The target was a RidA family protein from the Terrabacteria group.

Target sequence: MAVRHVNPEGLHRSPAFSQAVVVEQPAKTIYIGGQNGVDAEGRVVGPTVGEQARQALHNLATILESEGASLANIVHWTIAVVDGHAFDEGFAAFQQMWDPTDPPPAITVHVVAGLGPGFLVEIDAVAAV

Starting nanobody, numbered sequentially along the chain: QVQLVESGGGLVQAGGSLKVSCAASGRTDSIFVMAWFRQAPGKEREFVSGIYYNGLTHYADSVKGRFTISRDNTKNTVSLQMDSLKPEDTAVYYCAAGGFLLLYISYEEGYDYWGQGTQVTVSS

The two are predicted to dock like this:
């Protein structure tokens, strides 16, 4: 499998994302459904975006581990945050689970009107191994 | 919450140099990017320079080669060294801080925290 992080000259650069990720001949591709800040008992964790983001990332890591993968295998993820809530606390959670020397995945961000009762954040991802 | 305090503004003659600094306090572990914006009288606020947590820098075309942005992670301080100053650099200089989801460094509406500003005046 070959993975390339593409950041063409002439486009904006940020350490938060790659402009594209090219995956050639993966052994498998894992499509992960949206994860909310919900624990194993189905309860919404904490009242803040940061607490919910930590739980959502933990849920992503749990899914990936069950398939012999890790967060480092994510090539694209989508983050939805409810309007009126800053995701600044979520950055600390990402730093704890993400090696900053790894090239970042591609990202799509949505500010949304709502996600469901009590949910402030939802994160889905695509991974390749 | 993050608090930002600018310092170092003042009056300087054209061709001179000045350094402005911005000290961050509070929940500074949430800061992904810090930037300087400026606003001259009667004009819209404009991006000057920014620096990501990993040291990657950006500059507006009007200041490239004359201004240098730097950060001191041990003091949570970002500084803007302004050399070869021109009268058109006269403005209030604002420090701003943004989180991980600020994807475009020059987009002022994406910054969550702002300082009160410091005046820089360049006399001819």
């Amino acid at each position: 499998m070959a993975v390339r992080h593409v950041n063409p000259e002439g486009l904006h650069r940020s350490p938060a994302f790659s402009q594209a990720v090219v995956v050639e001949q993966p052994a498998k591709t894992i499509y992960i459904g949206g994860q909310n800040g919900v624990d194993a008992e189905g309860r919404v964790v904490g009242p803040t975006v940061g607490e919910q983001a930590r739980q959502a990332l933990h849920n992503l890591a749990t899914i990936l581990e069950s398939e012999g993968a890790s967060l480092a295998n994510i090539v694209h993820w989508t983050i939805a945050v409810v309007d009126g809530h800053a995701f600044d606390e979520g950055f600390a959670a990402f730093q704890q689970m993400w090696d900053p020397t790894d090239p970042p995945p591609a990202i799509t961000v949505h500010v949304v009107a709502g996600l469901g009762p009590g949910f402030l954040v939802e994160i889905d991802a695509v991974a390749a191994v | 919450q993050v608090q930002l305090v600018e310092s170092g503004g003042g009056l300087v003659q054209a061709g001179g140099s000045l350094k402005v600094s911005c000290a961050a306090s509070g929940r500074t572990d949430s800061i992904f990017v810090m930037a300087w914006f400026r606003q001259a009288p009667g004009k819209e606020r404009e991006f000057v320079s920014g620096i990501y947590y990993n040291g990657l820098t950006h500059y507006a075309d009007s200041v490239k080669g004359r201004f240098t942005i730097s950060r001191d992670n041990t003091k949570n301080t970002v500084s803007l060294q302004m050399d070869s100053l021109k009268p058109e650099d006269t403005a209030v200089y604002y420090c701003a801080a943004g989180g991980f989801l600020l994807l475009y460094i020059s987009y002022e509406e994406g910054y969550d925290y702002w300082g009160q500003g410091t005046q820089v005046t360049v006399s001819s």

All structures and binding effects described here came from computation, not from measurement.

With S30D, N54D and D112K in place, predicted binding was stronger than for the starting nanobody. In CDR1, Ser30 had rested against the target's Asp88, whereas Asp30 lay against Glu89 and hydrogen-bonded to the backbone of Phe91 and Ala92. In CDR2, Asp54 kept the contact Asn54 had made with the target's Pro15. In CDR3, Asp112 had lacked a lasting partner, but Lys112 formed a salt bridge with the target's Asp88. The binder's Leu56 and Leu101 also gained contacts with Ser14 and Ile79, respectively. The new polar pairings plausibly helped, though no single edit could be credited. This mutant became the working design.

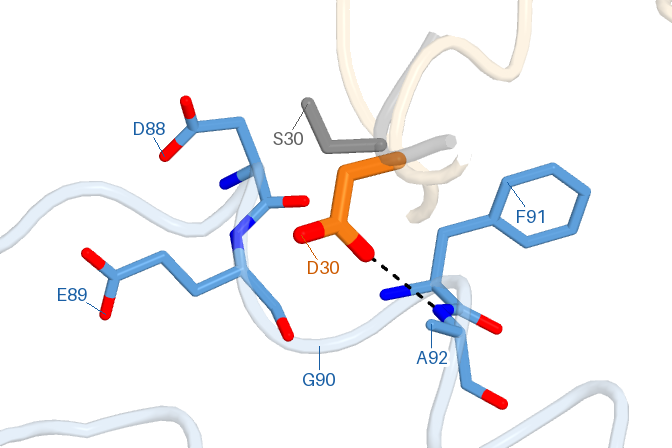
S30D beside target residues Asp88 to Ala92, with the old side chain gray, the new one orange and the target's residues blue. These views use one predicted model apiece and draw its polar contacts as dashes; the text counts only contacts that most of the models share.

By the model's reckoning, the D30I mutant was a weaker binder than the working design. Ile30 leaned on the target's Asp88, giving up the Glu89 contact and the hydrogen bonds to the Phe91 and Ala92 backbone. A hydrocarbon side chain cannot accept hydrogen bonds, which probably outweighed a new contact between the binder's Phe100 and the target's Phe87. Asp30 stayed.

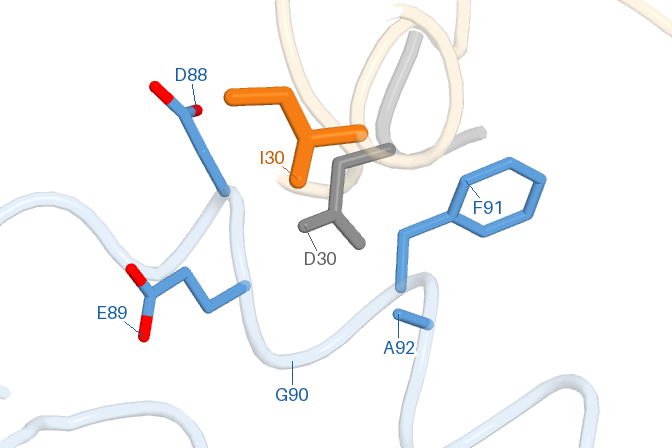
D30I with target residues Asp88 to Ala92.

As a result of Y52N, predicted affinity fell sharply. Tyr52 in CDR2 had hydrogen-bonded to the target's His12 while lying against Ser14 and Pro15, and the mutant could not be placed reliably on the target. Asparagine can form hydrogen bonds too, but presumably lacked the reach and broad ring to do both jobs. The edit was dropped.

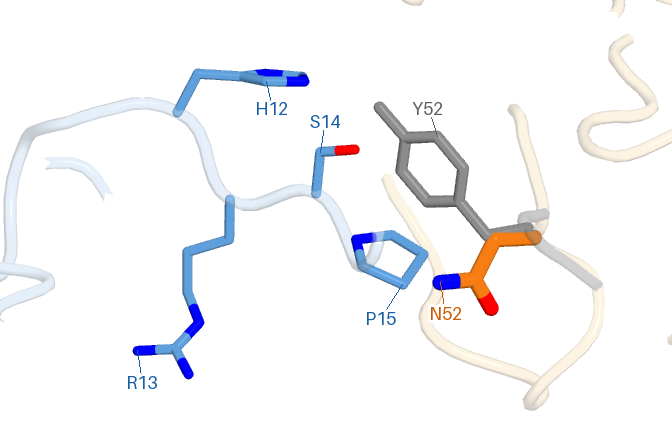
Y52N laid onto the earlier design's pose, with target residues His12 to Pro15.

F100V rendered the binder less sticky toward the target in the model. Phe100 in CDR3 had nestled among the target's Ala16, Trp77, Phe91 and Phe94. Val100 reached only Phe91, and the neighboring Leu101 lost touch with the target's Ile79. Valine is hydrophobic, but was apparently too small to fill this largely aromatic site, so Phe100 was retained.

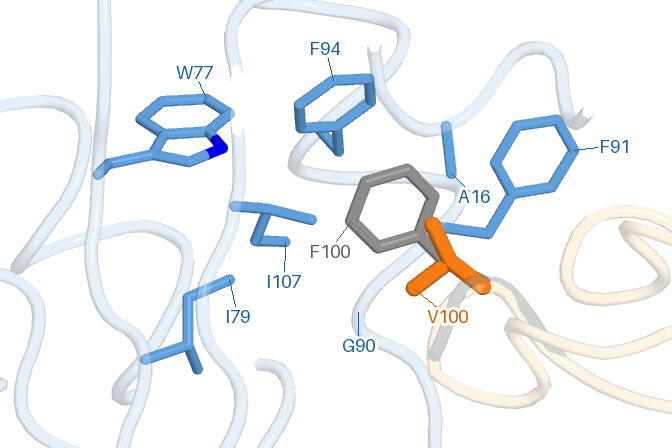
F100V among target residues including Ala16, Trp77, Phe91 and Phe94.

Introducing L56F, G99R and L103E brought a steep decline in predicted binding, with no dependable bound arrangement. Leu56 in CDR2 had lain along the target's Arg13 and Ser14. In CDR3, Gly99 had grazed the target's Asp88 and Leu103 had rested on its Val109. Extra bulk at 56 or 99, or a charge against a nonpolar surface at 103, could each have been responsible. None of these edits was kept.

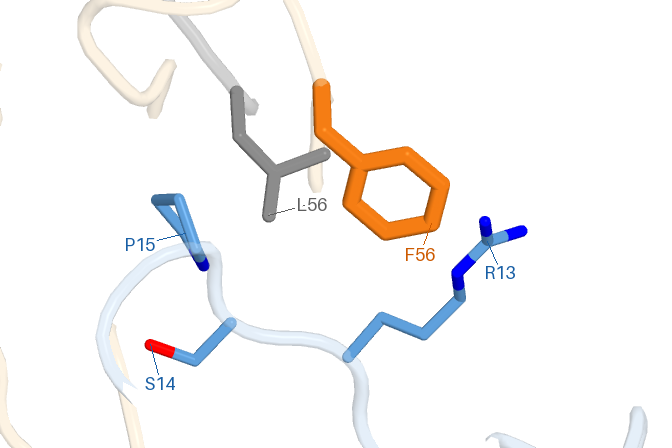
L56F beside the target's Arg13, Ser14 and Pro15.

With D29Y, L103W and I105S in place, modelled binding was far weaker than for the working design. Asp29 in CDR1 had only skimmed the target's Phe91, Ala92 and Gln95, while Leu103 had contacted its Val109 and Ile105 its His12. The model found no convincing complex for the mutant. Tryptophan may have crowded the leucine's site, and serine may have left His12 poorly covered, but the effects could not be separated. The set was discarded.

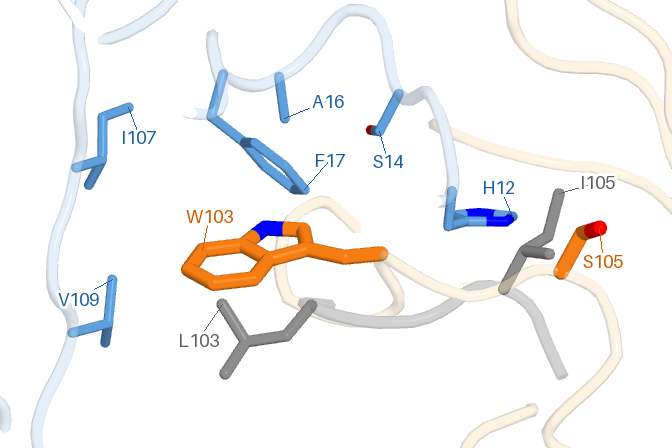
L103W and I105S with target residues including His12, Phe17, Ile107 and Val109.

The model judged the H58L mutant a much weaker binder than the working design. His58 in CDR2 had sat against the target's His12 and hydrogen-bonded to the backbone of Arg13, whereas Leu58 held no persistent contact with the target. Leucine has neither a flat ring nor a polar side-chain group, and this site seemed to need one or both. His58 remained.

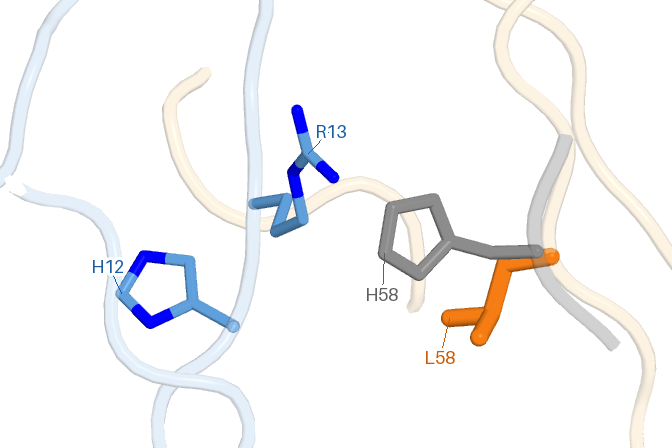
H58L next to the target's His12 and Arg13.

Following Y52E, computed affinity decreased greatly, and the binder's placement became uncertain. Glutamate could in principle have replaced the tyrosine's hydrogen bond to the target's His12, but offered no ring to lay against Ser14 and Pro15. Together with Y52N, this suggested that polarity alone was insufficient at position 52. Tyr52 was again retained.

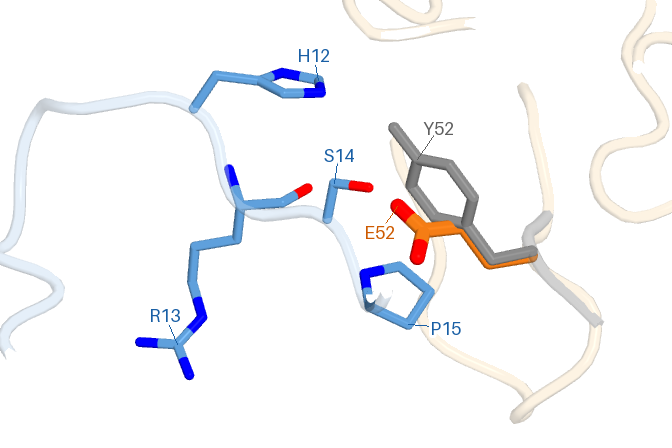
Y52E superimposed on the earlier design's pose, beside target residues His12 to Pro15.

D30L lowered the binder's predicted stickiness toward the target. Leu30 touched the target's Asp88 and Glu89 but lost the hydrogen bonds to the Phe91 and Ala92 backbone. Elsewhere, the binder's Phe100 gained Phe87 and Ile107 as neighbors, while Leu101 lost Ile79. As with isoleucine, nonpolar contact seemed a poor exchange for the aspartate's hydrogen bonds, and the edit was set aside.

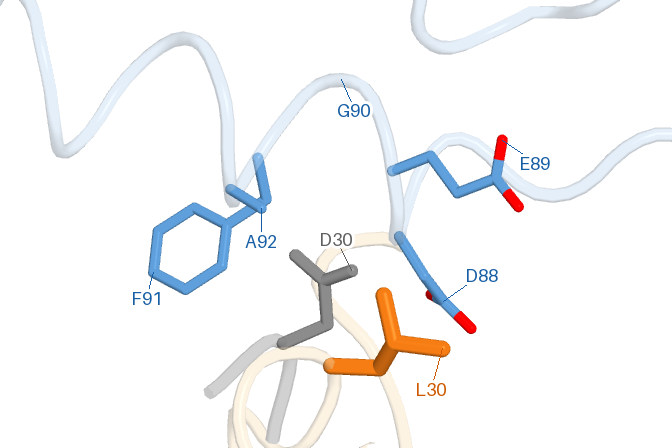
D30L alongside target residues Asp88 to Ala92.

Introducing E109R gave an improvement in predicted binding. The binder's Glu109 in CDR3 had made no stable contact, and Arg109 only brushed the target's Phe87. Meanwhile the binder's Asp30 gained a contact with Gly90 and a backbone-to-backbone hydrogen bond with Phe91, though it also came near the like charge of Glu89. Direct contacts did not explain the gain, but the charge reversal may have suited the target's acidic Asp88 and Glu89 at a distance. E109R joined the working design.

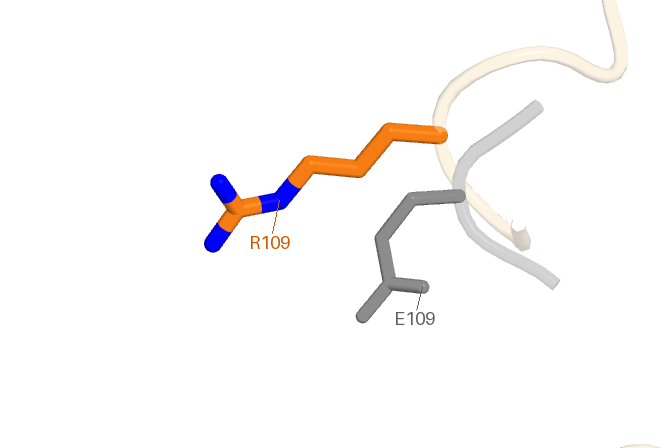
E109R, with no target residue near enough to be drawn.

With L56K in place, binding was predicted to be far weaker than for the working design, and no trustworthy pose emerged. Leu56 had lain against the target's Arg13 and Ser14. Lysine would have exchanged that compact nonpolar surface for a flexible chain bearing a positive charge near Arg13, a likely source of repulsion. Leu56 stayed.

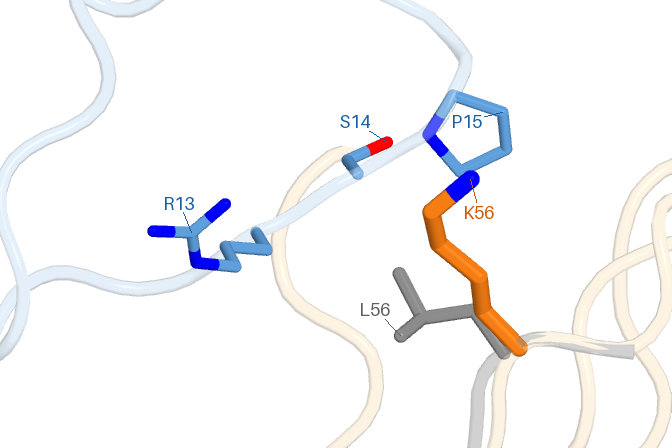
L56K near the target's Arg13, Ser14 and Pro15.

In the model's estimation, the Y53I mutant was a stronger binder than the working design. Tyr53 in CDR2 had contacted the target's Pro15 and Phe91, whereas Ile53 sat against Phe91 and Trp98. A compact, branched side chain may have fitted these aromatic rings better. In CDR1, the backbone of Asp29 gained a hydrogen bond to the target's Gln95, and Asp30 gained one to the Phe91 backbone. The improvement came despite Leu101 losing Ile79 and Lys112 losing its salt bridge to Asp88. Y53I was carried forward.

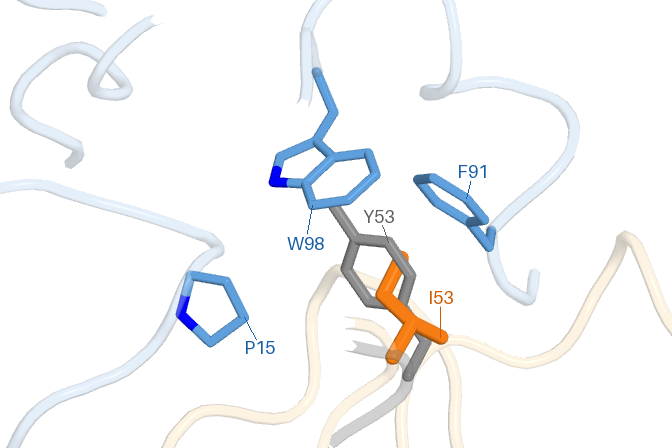
Y53I with the target's Pro15, Phe91 and Trp98.

As a result of L101K, expected affinity dropped steeply. Leu101 in CDR3 had rested on the target's Phe94, and the mutant had no well-defined position on the target. Lysine would have brought a charge into hydrophobic surroundings, where shedding its water was probably too costly. The edit was not kept.

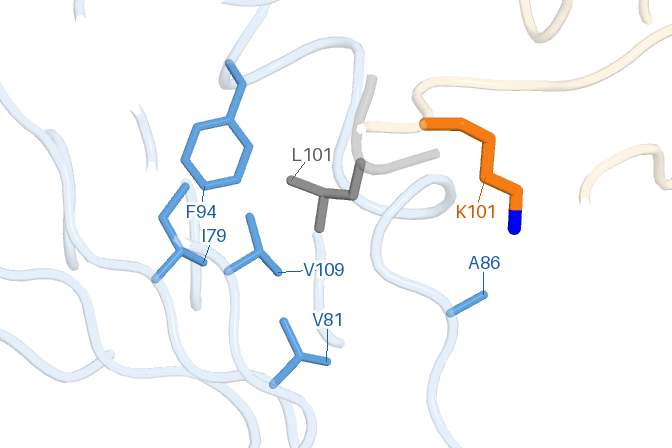
L101K among the target's Ile79, Val81, Ala86, Phe94 and Val109.

D29W made the binder stickier toward the target, according to the model. The backbone hydrogen bond from position 29 to the target's Gln95 disappeared, and Trp29 only grazed Phe91 and Ala92. The binder's Leu101 regained Ile79 and added Glu89, while Asp30 lost a hydrogen bond to the Phe91 backbone but no longer sat close to Glu89's charge. The tryptophan's own contacts hardly explained the gain, which may have come from that resettling or from removing a negative charge. D29W entered the working design.

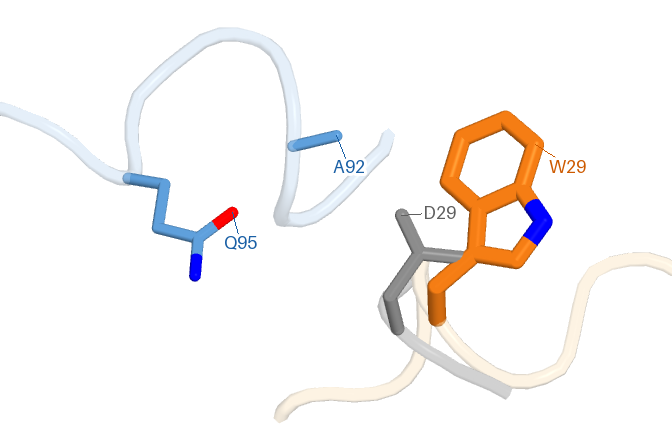
D29W beside the target's Ala92 and Gln95.

Introducing G99R alone produced a large decline in computed binding and left the complex unresolved. Gly99 had lightly touched the target's Glu89 and Phe91. Despite the acidic neighbor, there was probably no room for arginine, or CDR3 needed glycine's backbone freedom. This edit might therefore have accounted for the earlier result with L56F and L103E, leaving their own effects unknown. Gly99 was retained.

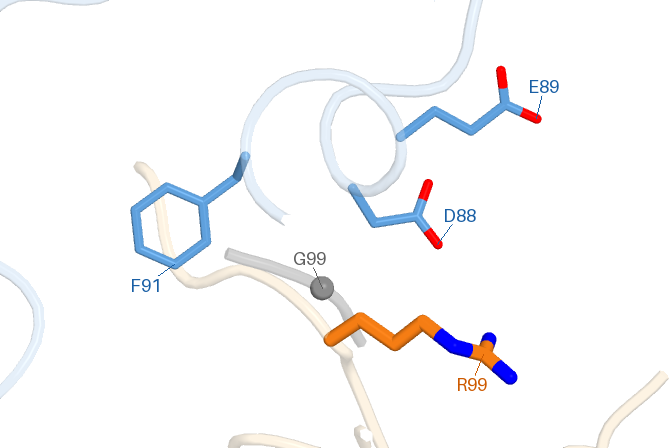
G99R near the target's Asp88, Glu89 and Phe91.

With Y104L in place, predicted binding was much weaker than for the working design. Tyr104 in CDR3 had lain against the target's His12, and the mutant could not be positioned with any assurance. Leucine kept hydrophobic character but lacked the flat ring that likely suited the histidine or braced the binder's loop. Tyr104 remained.

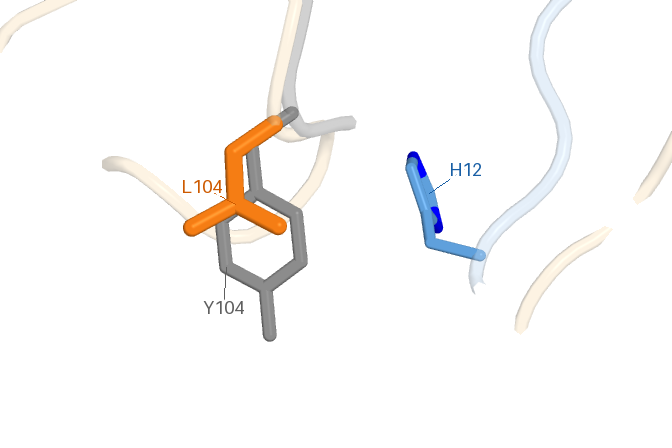
Y104L next to the target's His12.

By the model's reckoning, the Y107V mutant was a far weaker binder than the working design. The binder's Tyr107 in CDR3 had leaned on the target's Phe87, and with valine no credible binding mode was found. The short side chain presumably could not replace that contact between aromatic rings. The edit was dropped.

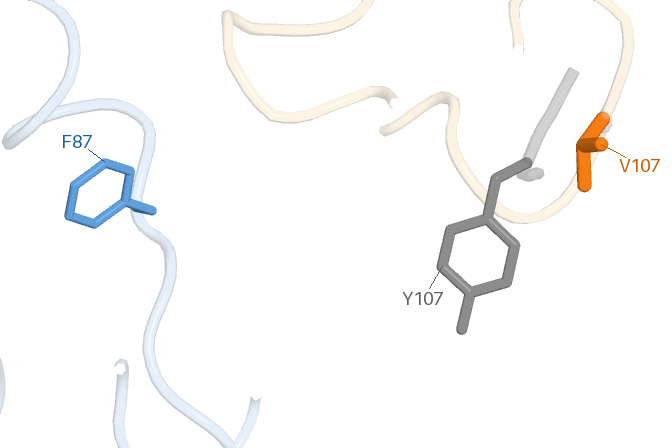
Y107V beside the target's Phe87.

As a result of L101G, modelled affinity fell heavily, and the pose became unreliable. The binder's Leu101 had contacted the target's Ile79, Glu89 and Phe94, with its backbone hydrogen-bonded to Glu89. Glycine would have emptied that space and loosened the loop. Taken with L101K, this pointed to a need for nonpolar bulk, and Leu101 stayed.

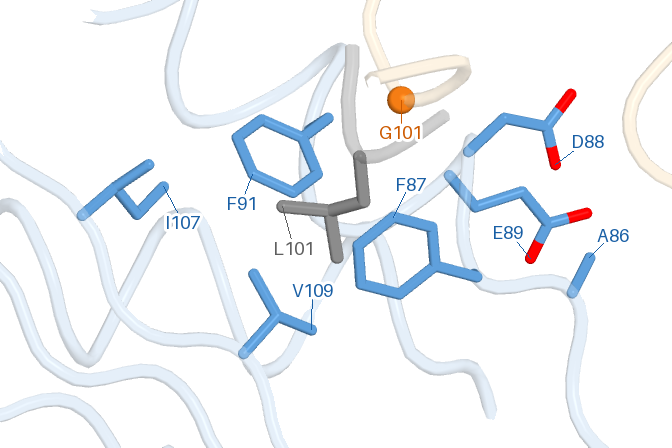
L101G with target residues including Phe87, Glu89, Ile107 and Val109.

The best design overall carried D29W, S30D, Y53I, N54D, E109R and D112K. It was predicted to bind far better than the starting nanobody, and its interface was modelled with confidence.

Final sequence: QVQLVESGGGLVQAGGSLKVSCAASGRTWDIFVMAWFRQAPGKEREFVSGIYIDGLTHYADSVKGRFTISRDNTKNTVSLQMDSLKPEDTAVYYCAAGGFLLLYISYERGYKYWGQGTQVTVSS

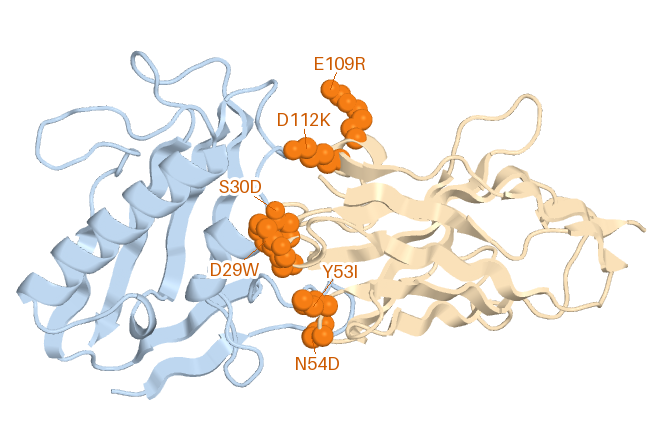
The whole final complex, with the target pale blue, the binder pale orange and the side chains that differ from the start shown as orange spheres.

The predictions favored a close match to the target's His12 to Pro15 loop. The binder supplied rings at Tyr52, His58 and Tyr104, hydrogen bonds from Tyr52, His58 and the Leu103 backbone, and nonpolar cover from Leu56 and Ile105. Replacing those rings with the nonaromatic residues tried, or putting lysine at 56, was strongly disfavored.

On the target's hydrophobic surface, the predictions favored a large aromatic at binder position 100 among Trp77, Phe91 and Phe94, leucine at 101 against Ile79 and Phe94, and isoleucine at 53 against Phe91 and Trp98. The binder's Phe32 and Leu103 added nonpolar contact, and its Tyr107 provided a ring for Phe87. Smaller side chains at 100, 101 or 107, lysine at 101 and arginine in place of Gly99 were all changes to avoid.

Around the target's Asp88 to Ala92 stretch, the predictions favored aspartate at binder position 30, hydrogen-bonding to the backbone, over leucine or isoleucine. They also preferred tryptophan at 29 and arginine at 109 to the original acidic residues, probably for indirect reasons. Lys112 beside the target's Asp88 fitted the same trend toward less negative charge at the periphery, although neither it nor Asp54 was tested alone.